Interviewer: The target is the spore protease YyaC from Paenibacillus, with this sequence: MTAQENTLEGVKISGIKTKEELMTTLLSLIPGSLNVNDIVFLCIGTDRCTGDSLGPFVGTYLTGLGYKNVVGTIDEPAHAINLTEKLTQLPIGKEVIAIDATLGQLAYVGSMTAYKGSIKPGGGVKRTDLPYVGHYCVTGVVNVGGCREIDVLHTTRLSGVIKMAQEITSALVDVFPLESELSLRKVRDRLRYSRGGGVRLE

The starting design is an 82-residue minibinder: MTEEERNRPVTLTYTKRVTIDGVTIKFTKTSLLDSDKKYHTLSFEAEPDSDAPVSEKKVQEEMRQVRLDAAKQAIAVKKARQ

What site does it occupy?

Designer: Its second helix and third strand lie against target residues from Lys19 to Leu34 and from Asp174 to Arg190, a mix of charged groups, hydrophobic side chains and exposed backbone. All structures and binding changes here are computed predictions, not measurements.

Interviewer: What's changing the binder's Glu45 to Leu likely to do to binding?

Designer: Likely diminish it greatly. Glu45, on the third strand, forms a salt bridge with target Arg190, and with leucine the binder cannot be placed reliably. The starting design may depend on that charge pair, and it remains the incumbent.

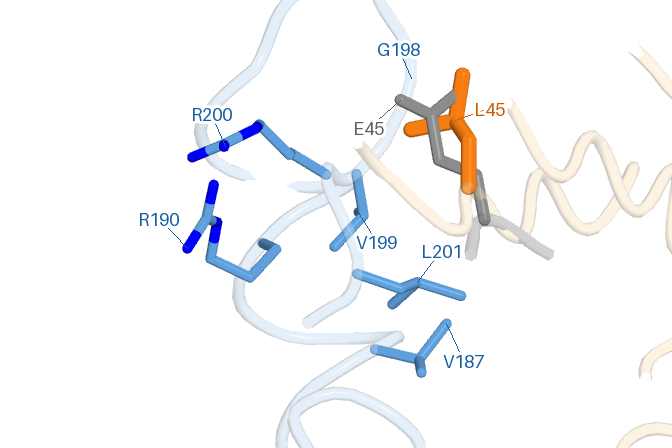
Glu45 to Leu, with the old side chain gray, the new one orange and target residues, including Val187 and Arg190, blue. Here and below, any dashes link polar atoms that lie close in one sampled model; some don't hold up in repeat predictions, and the text doesn't count them.

Interviewer: What's the likely effect of Lys78 to Ile?

Designer: Likely a large loss in binding. Lys78, on the second helix, pairs with target Glu20. Isoleucine has no charge to offer that acid, which may be why the variant finds no dependable position.

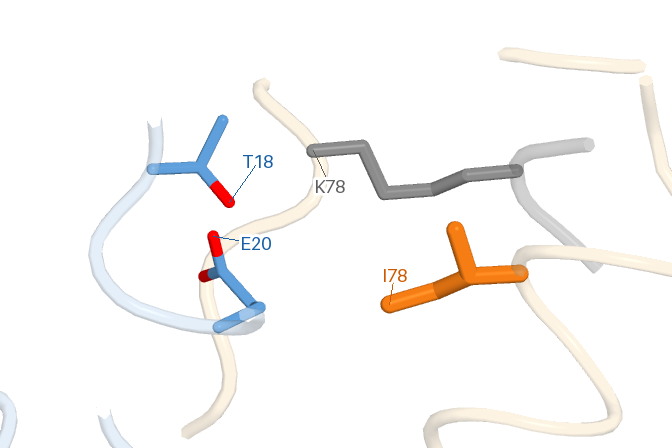
Lys78 to Ile, with target Thr18 and Glu20.

Interviewer: Does the Ile75 to His variant enhance binding?

Designer: No, it is predicted to reduce binding sharply. Ile75, on the same helix, rests against target Glu20 and Glu21, while the variant's placement is uncertain. Even charged residues have nonpolar stems, and these may suit isoleucine better than a polar ring.

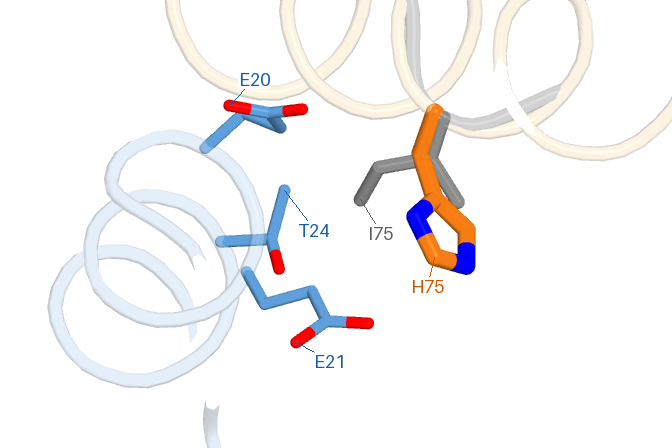
Ile75 to His, laid onto the earlier design's pose, with target Glu20, Glu21 and Thr24.

Interviewer: In brief, what is the expected effect of Tyr39 to Phe?

Designer: It is expected to diminish binding severely. Tyr39, on the third strand, lies against target Lys19, Glu20 and Met23, and phenylalanine yields no convincing complex. Only the hydroxyl is removed, so it seems to matter, though the contacts don't show why.

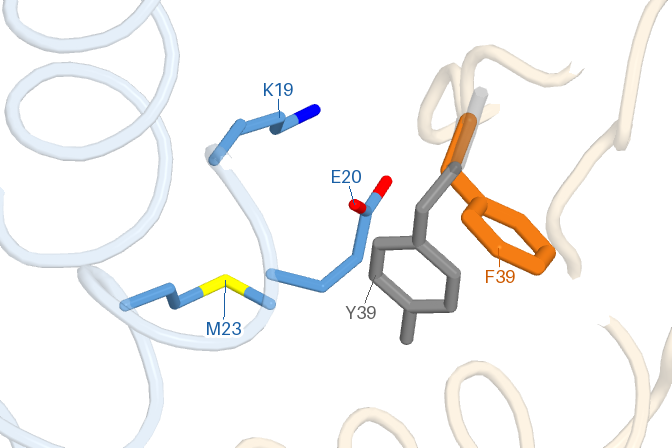
Tyr39 to Phe, with target Lys19, Glu20 and Met23.

Interviewer: True or false: with Glu56 to Ala, the binder no longer binds as well as the incumbent.

Designer: False; it is predicted to bind better. Glu56, on the second helix, presses against target Leu184, which alanine only grazes. The binder shifts, and its Arg64 gains a hydrogen bond to the backbone of target Pro31. Removing a charge beside a hydrophobic residue plausibly helps. This variant becomes the incumbent.

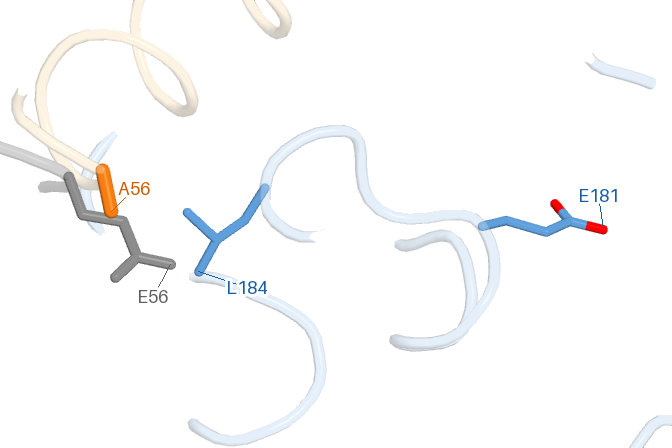
Glu56 to Ala, with target Glu181 and Leu184.

Interviewer: Predict the consequence of Ala71 to Lys for target engagement.

Designer: Probably much weaker engagement. Ala71, on the second helix, lightly brushes target Glu20, Met23 and Thr24. With lysine no reliable arrangement emerges, suggesting too little room for a long side chain despite the nearby acid.

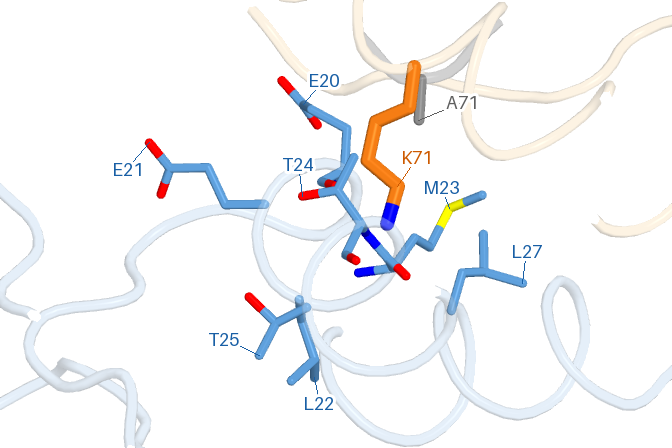
Ala71 to Lys, laid onto the earlier design's pose, with target residues including Glu20, Met23 and Thr24.

Interviewer: What's Gln60 to Leu likely to do to binding?

Designer: Likely diminish it greatly. From the second helix, Gln60 hydrogen bonds to target Asn35 and the backbone of target Gly32. Leucine's side chain can make neither bond, which probably explains why the docking becomes uncertain.

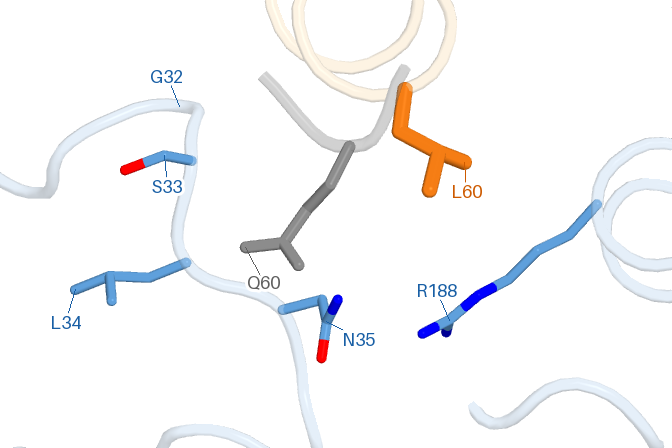
Gln60 to Leu, with target Gly32 through Asn35 and Arg188.

Interviewer: What's the likely effect of Phe44 to Leu?

Designer: Likely a gain in binding. Neither residue at this third-strand position keeps contact with the target, so the contacts don't explain it. The binder shifts, perhaps because its own packing changes. The new incumbent carries Ala56 and Leu44.

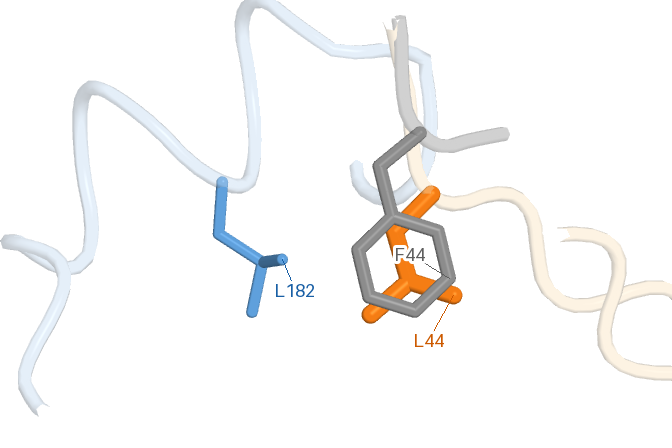
Phe44 to Leu, with target Leu182.

Interviewer: Does the Glu47 to Trp variant enhance binding?

Designer: No, predicted binding is about the same. The binder moves, but neither side chain at this third-strand position engages the target consistently, so the large ring apparently adds nothing. Glu47 stays.

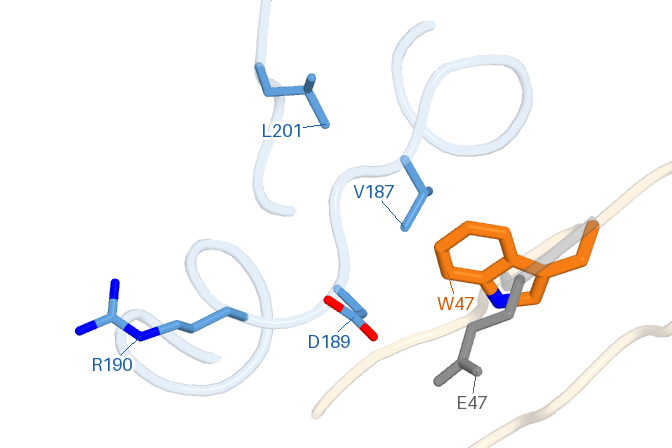
Glu47 to Trp, with target Val187, Asp189, Arg190 and Leu201.

Interviewer: What is the expected effect of Val54 to Tyr?

Designer: It is expected to diminish binding severely. Val54 sits in a loop with no lasting target contact, yet the tyrosine variant cannot be positioned with confidence. No lost contact accounts for this, though the bulkier ring might disturb the loop.

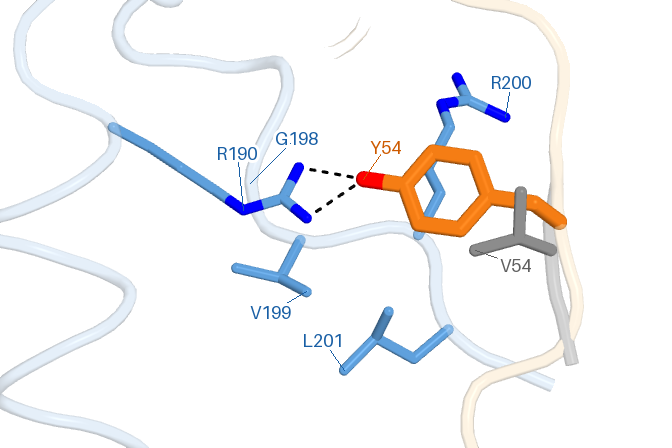
Val54 to Tyr, with target Arg190 and Gly198 through Leu201.

Interviewer: True or false: with Arg64 to His, the binder no longer binds as well as the incumbent.

Designer: False; it is predicted to bind far better. Both side chains reach from the second helix to target Leu27 and Gly32. Arginine hydrogen bonds to the target backbone at Ile30 and Leu34, histidine at Leu27 and Ile30. As the binder resettles, its Pro48 and Val59 meet target Leu184, and its Gln60 regains a bond to the backbone of target Gly32. The compact ring may allow closer seating while still satisfying the backbone. His64 joins the incumbent.

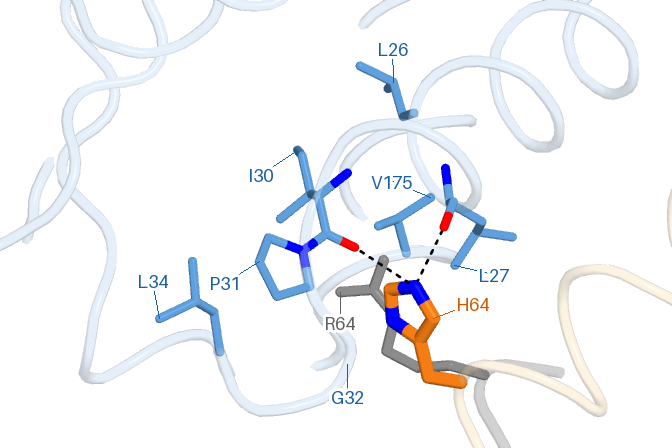
Arg64 to His, with target residues including Leu27, Ile30, Gly32 and Leu34.

Interviewer: Predict the consequence of Glu45 to Ser for target engagement.

Designer: Probably no real change. In this incumbent Glu45 only skims target Arg188, and serine has no persistent partner. With the Arg190 salt bridge already gone, the charge seems dispensable. The binder shifts, drawing its Pro48 and Val59 off target Leu184 and its Met63 off target Val187, at no evident cost. Glu45 stays.

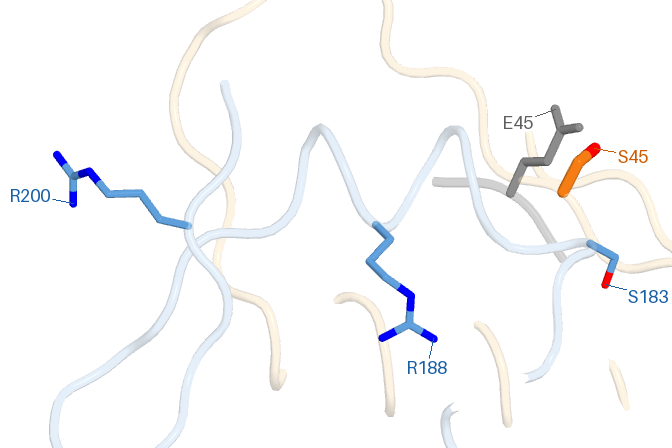
Glu45 to Ser, with target Ser183, Arg188 and Arg200.

Interviewer: What's Lys78 to Tyr likely to do to binding?

Designer: Likely diminish it greatly. Lys78 still pairs with target Glu20, and tyrosine leaves the complex poorly defined. With both an aliphatic and an aromatic replacement faring badly, the positive charge looks like the important feature.

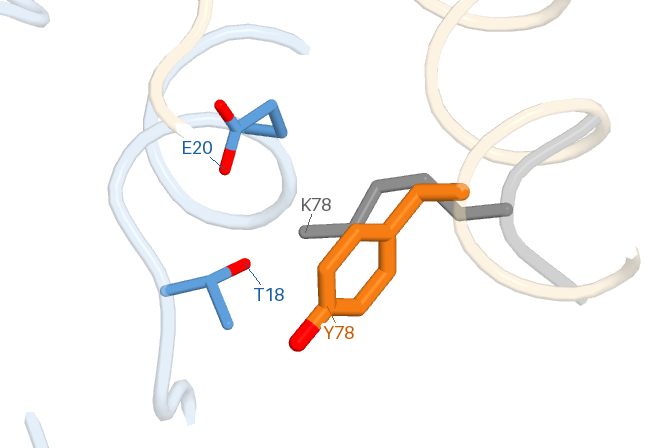
Lys78 to Tyr, with target Thr18 and Glu20.

Interviewer: What's the likely effect of Ala46 to Ile?

Designer: Likely a large loss in binding. Ala46, on the third strand, has no regular target contact, whereas isoleucine meets target Lys186 and Val187. The binder shifts, bringing its Ile25 to target Val187, its Leu42 to target Leu182 and its Lys29 into a salt bridge with target Asp174. But binder Tyr39 loses its backbone hydrogen bond to target Lys19 and its packing against Lys19 and Glu20. The new contacts apparently cannot replace that anchor.

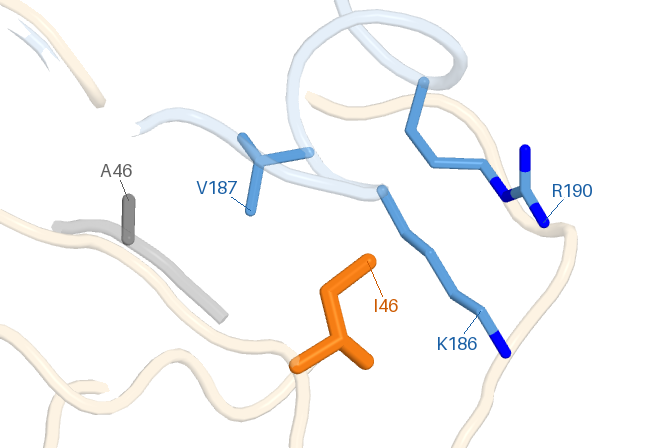
Ala46 to Ile, with the old binder laid onto the new pose beside target Lys186, Val187 and Arg190.

Interviewer: Does the His40 to Leu variant enhance binding?

Designer: No, modelled binding falls steeply. His40, on the third strand, makes glancing contact with target Lys19 and Gly197, and leucine with Lys19 alone. The binder shifts and its Pro48 leaves target Leu184, but that also happens harmlessly with Ser45, so the drop is unexplained.

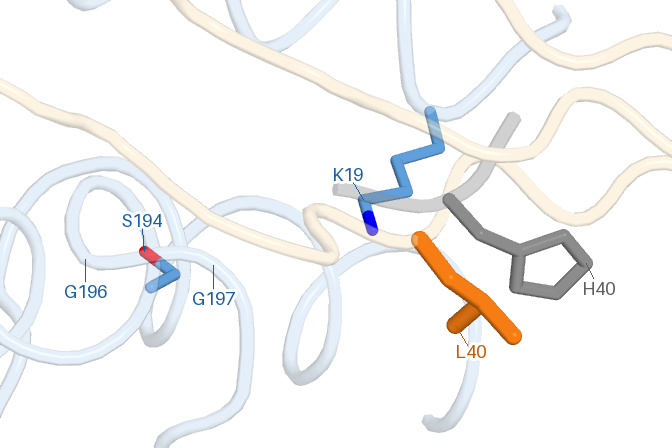
His40 to Leu, with target Lys19, Ser194, Gly196 and Gly197.

Interviewer: Briefly, what is the expected effect of Leu68 to Tyr?

Designer: It is expected to have essentially no effect. Either side chain on the second helix covers target Thr24 and Leu27, suggesting room for a ring. A shift brings binder Lys72 onto target Thr24, while binder Pro48 and Val59 leave target Leu184 and binder Glu61 leaves target Ser33. The incumbent keeps Leu68.

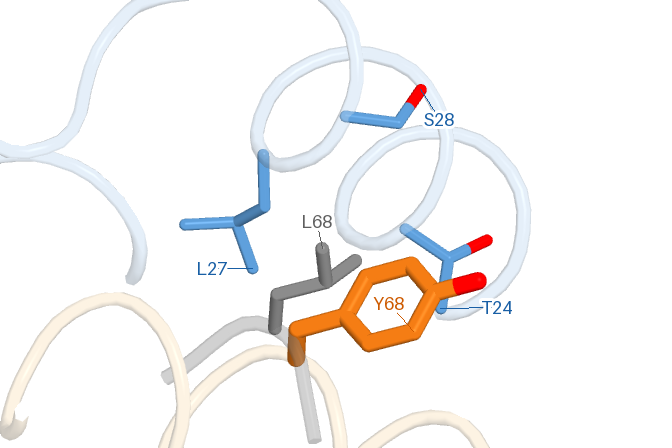
Leu68 to Tyr, with target Thr24, Leu27 and Ser28.

Interviewer: True or false: with Ala71 to Arg, the binder no longer binds as well as the incumbent.

Designer: True, it is predicted to bind far less well. Ala71 now nestles against target Met23. With arginine the binder docks differently, and the new side chain finds no stable target contact. As with lysine, a long, charged residue seems not to fit.

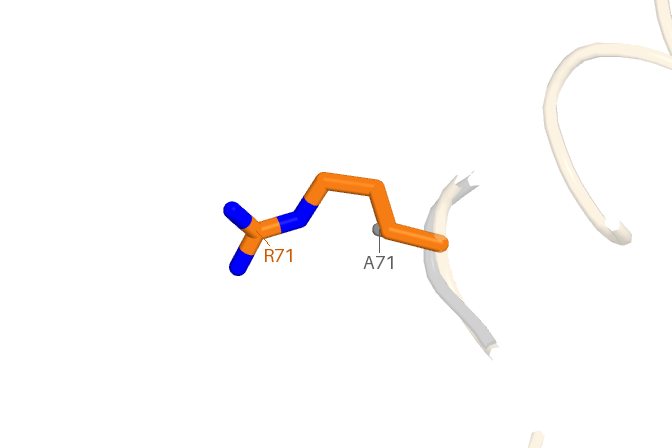
Ala71 to Arg, with the old binder laid onto the new pose and no target residue close enough to draw.

Interviewer: Which design is best overall?

Designer: The one combining Glu56 to Ala, Phe44 to Leu and Arg64 to His. Its interface is confidently modelled, and it is predicted to bind far better than the start.

Its sequence is: MTEEERNRPVTLTYTKRVTIDGVTIKFTKTSLLDSDKKYHTLSLEAEPDSDAPVSAKKVQEEMHQVRLDAAKQAIAVKKARQ

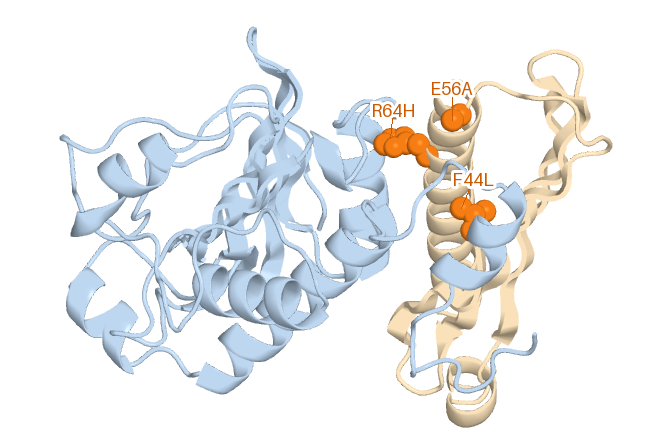
The final complex, with the target pale blue, the binder pale orange and side chains that differ from the start as orange spheres.

Interviewer: What does this target want from a binder?

Designer: Along the target helix from Lys19 to Leu27, the predictions favor a binder with tyrosine at 39, a positive charge at 78 facing Glu20, an aliphatic side chain at 75, a small one at 71, and leucine or tyrosine at 68. At the adjoining target loop they favor hydrogen bonding from glutamine at 60 and a compact histidine at 64.

Binder Thr41 and Arg67 hydrogen bond to target Asp174, though no variant tests them. Target Leu182, Leu184 and Val187 are met by the binder's nonpolar Pro48, Val54, Ala56, Val59 and Met63, with alanine preferred to glutamate at 56. Away from direct contact, leucine is preferred to phenylalanine at 44.

The predictions argue against long, charged residues at binder position 71, tyrosine at 54, leucine at 40, removing the polar groups at 39, 60 or 78, and adding bulk at 46 that gains contacts at the expense of Tyr39's hold on the target.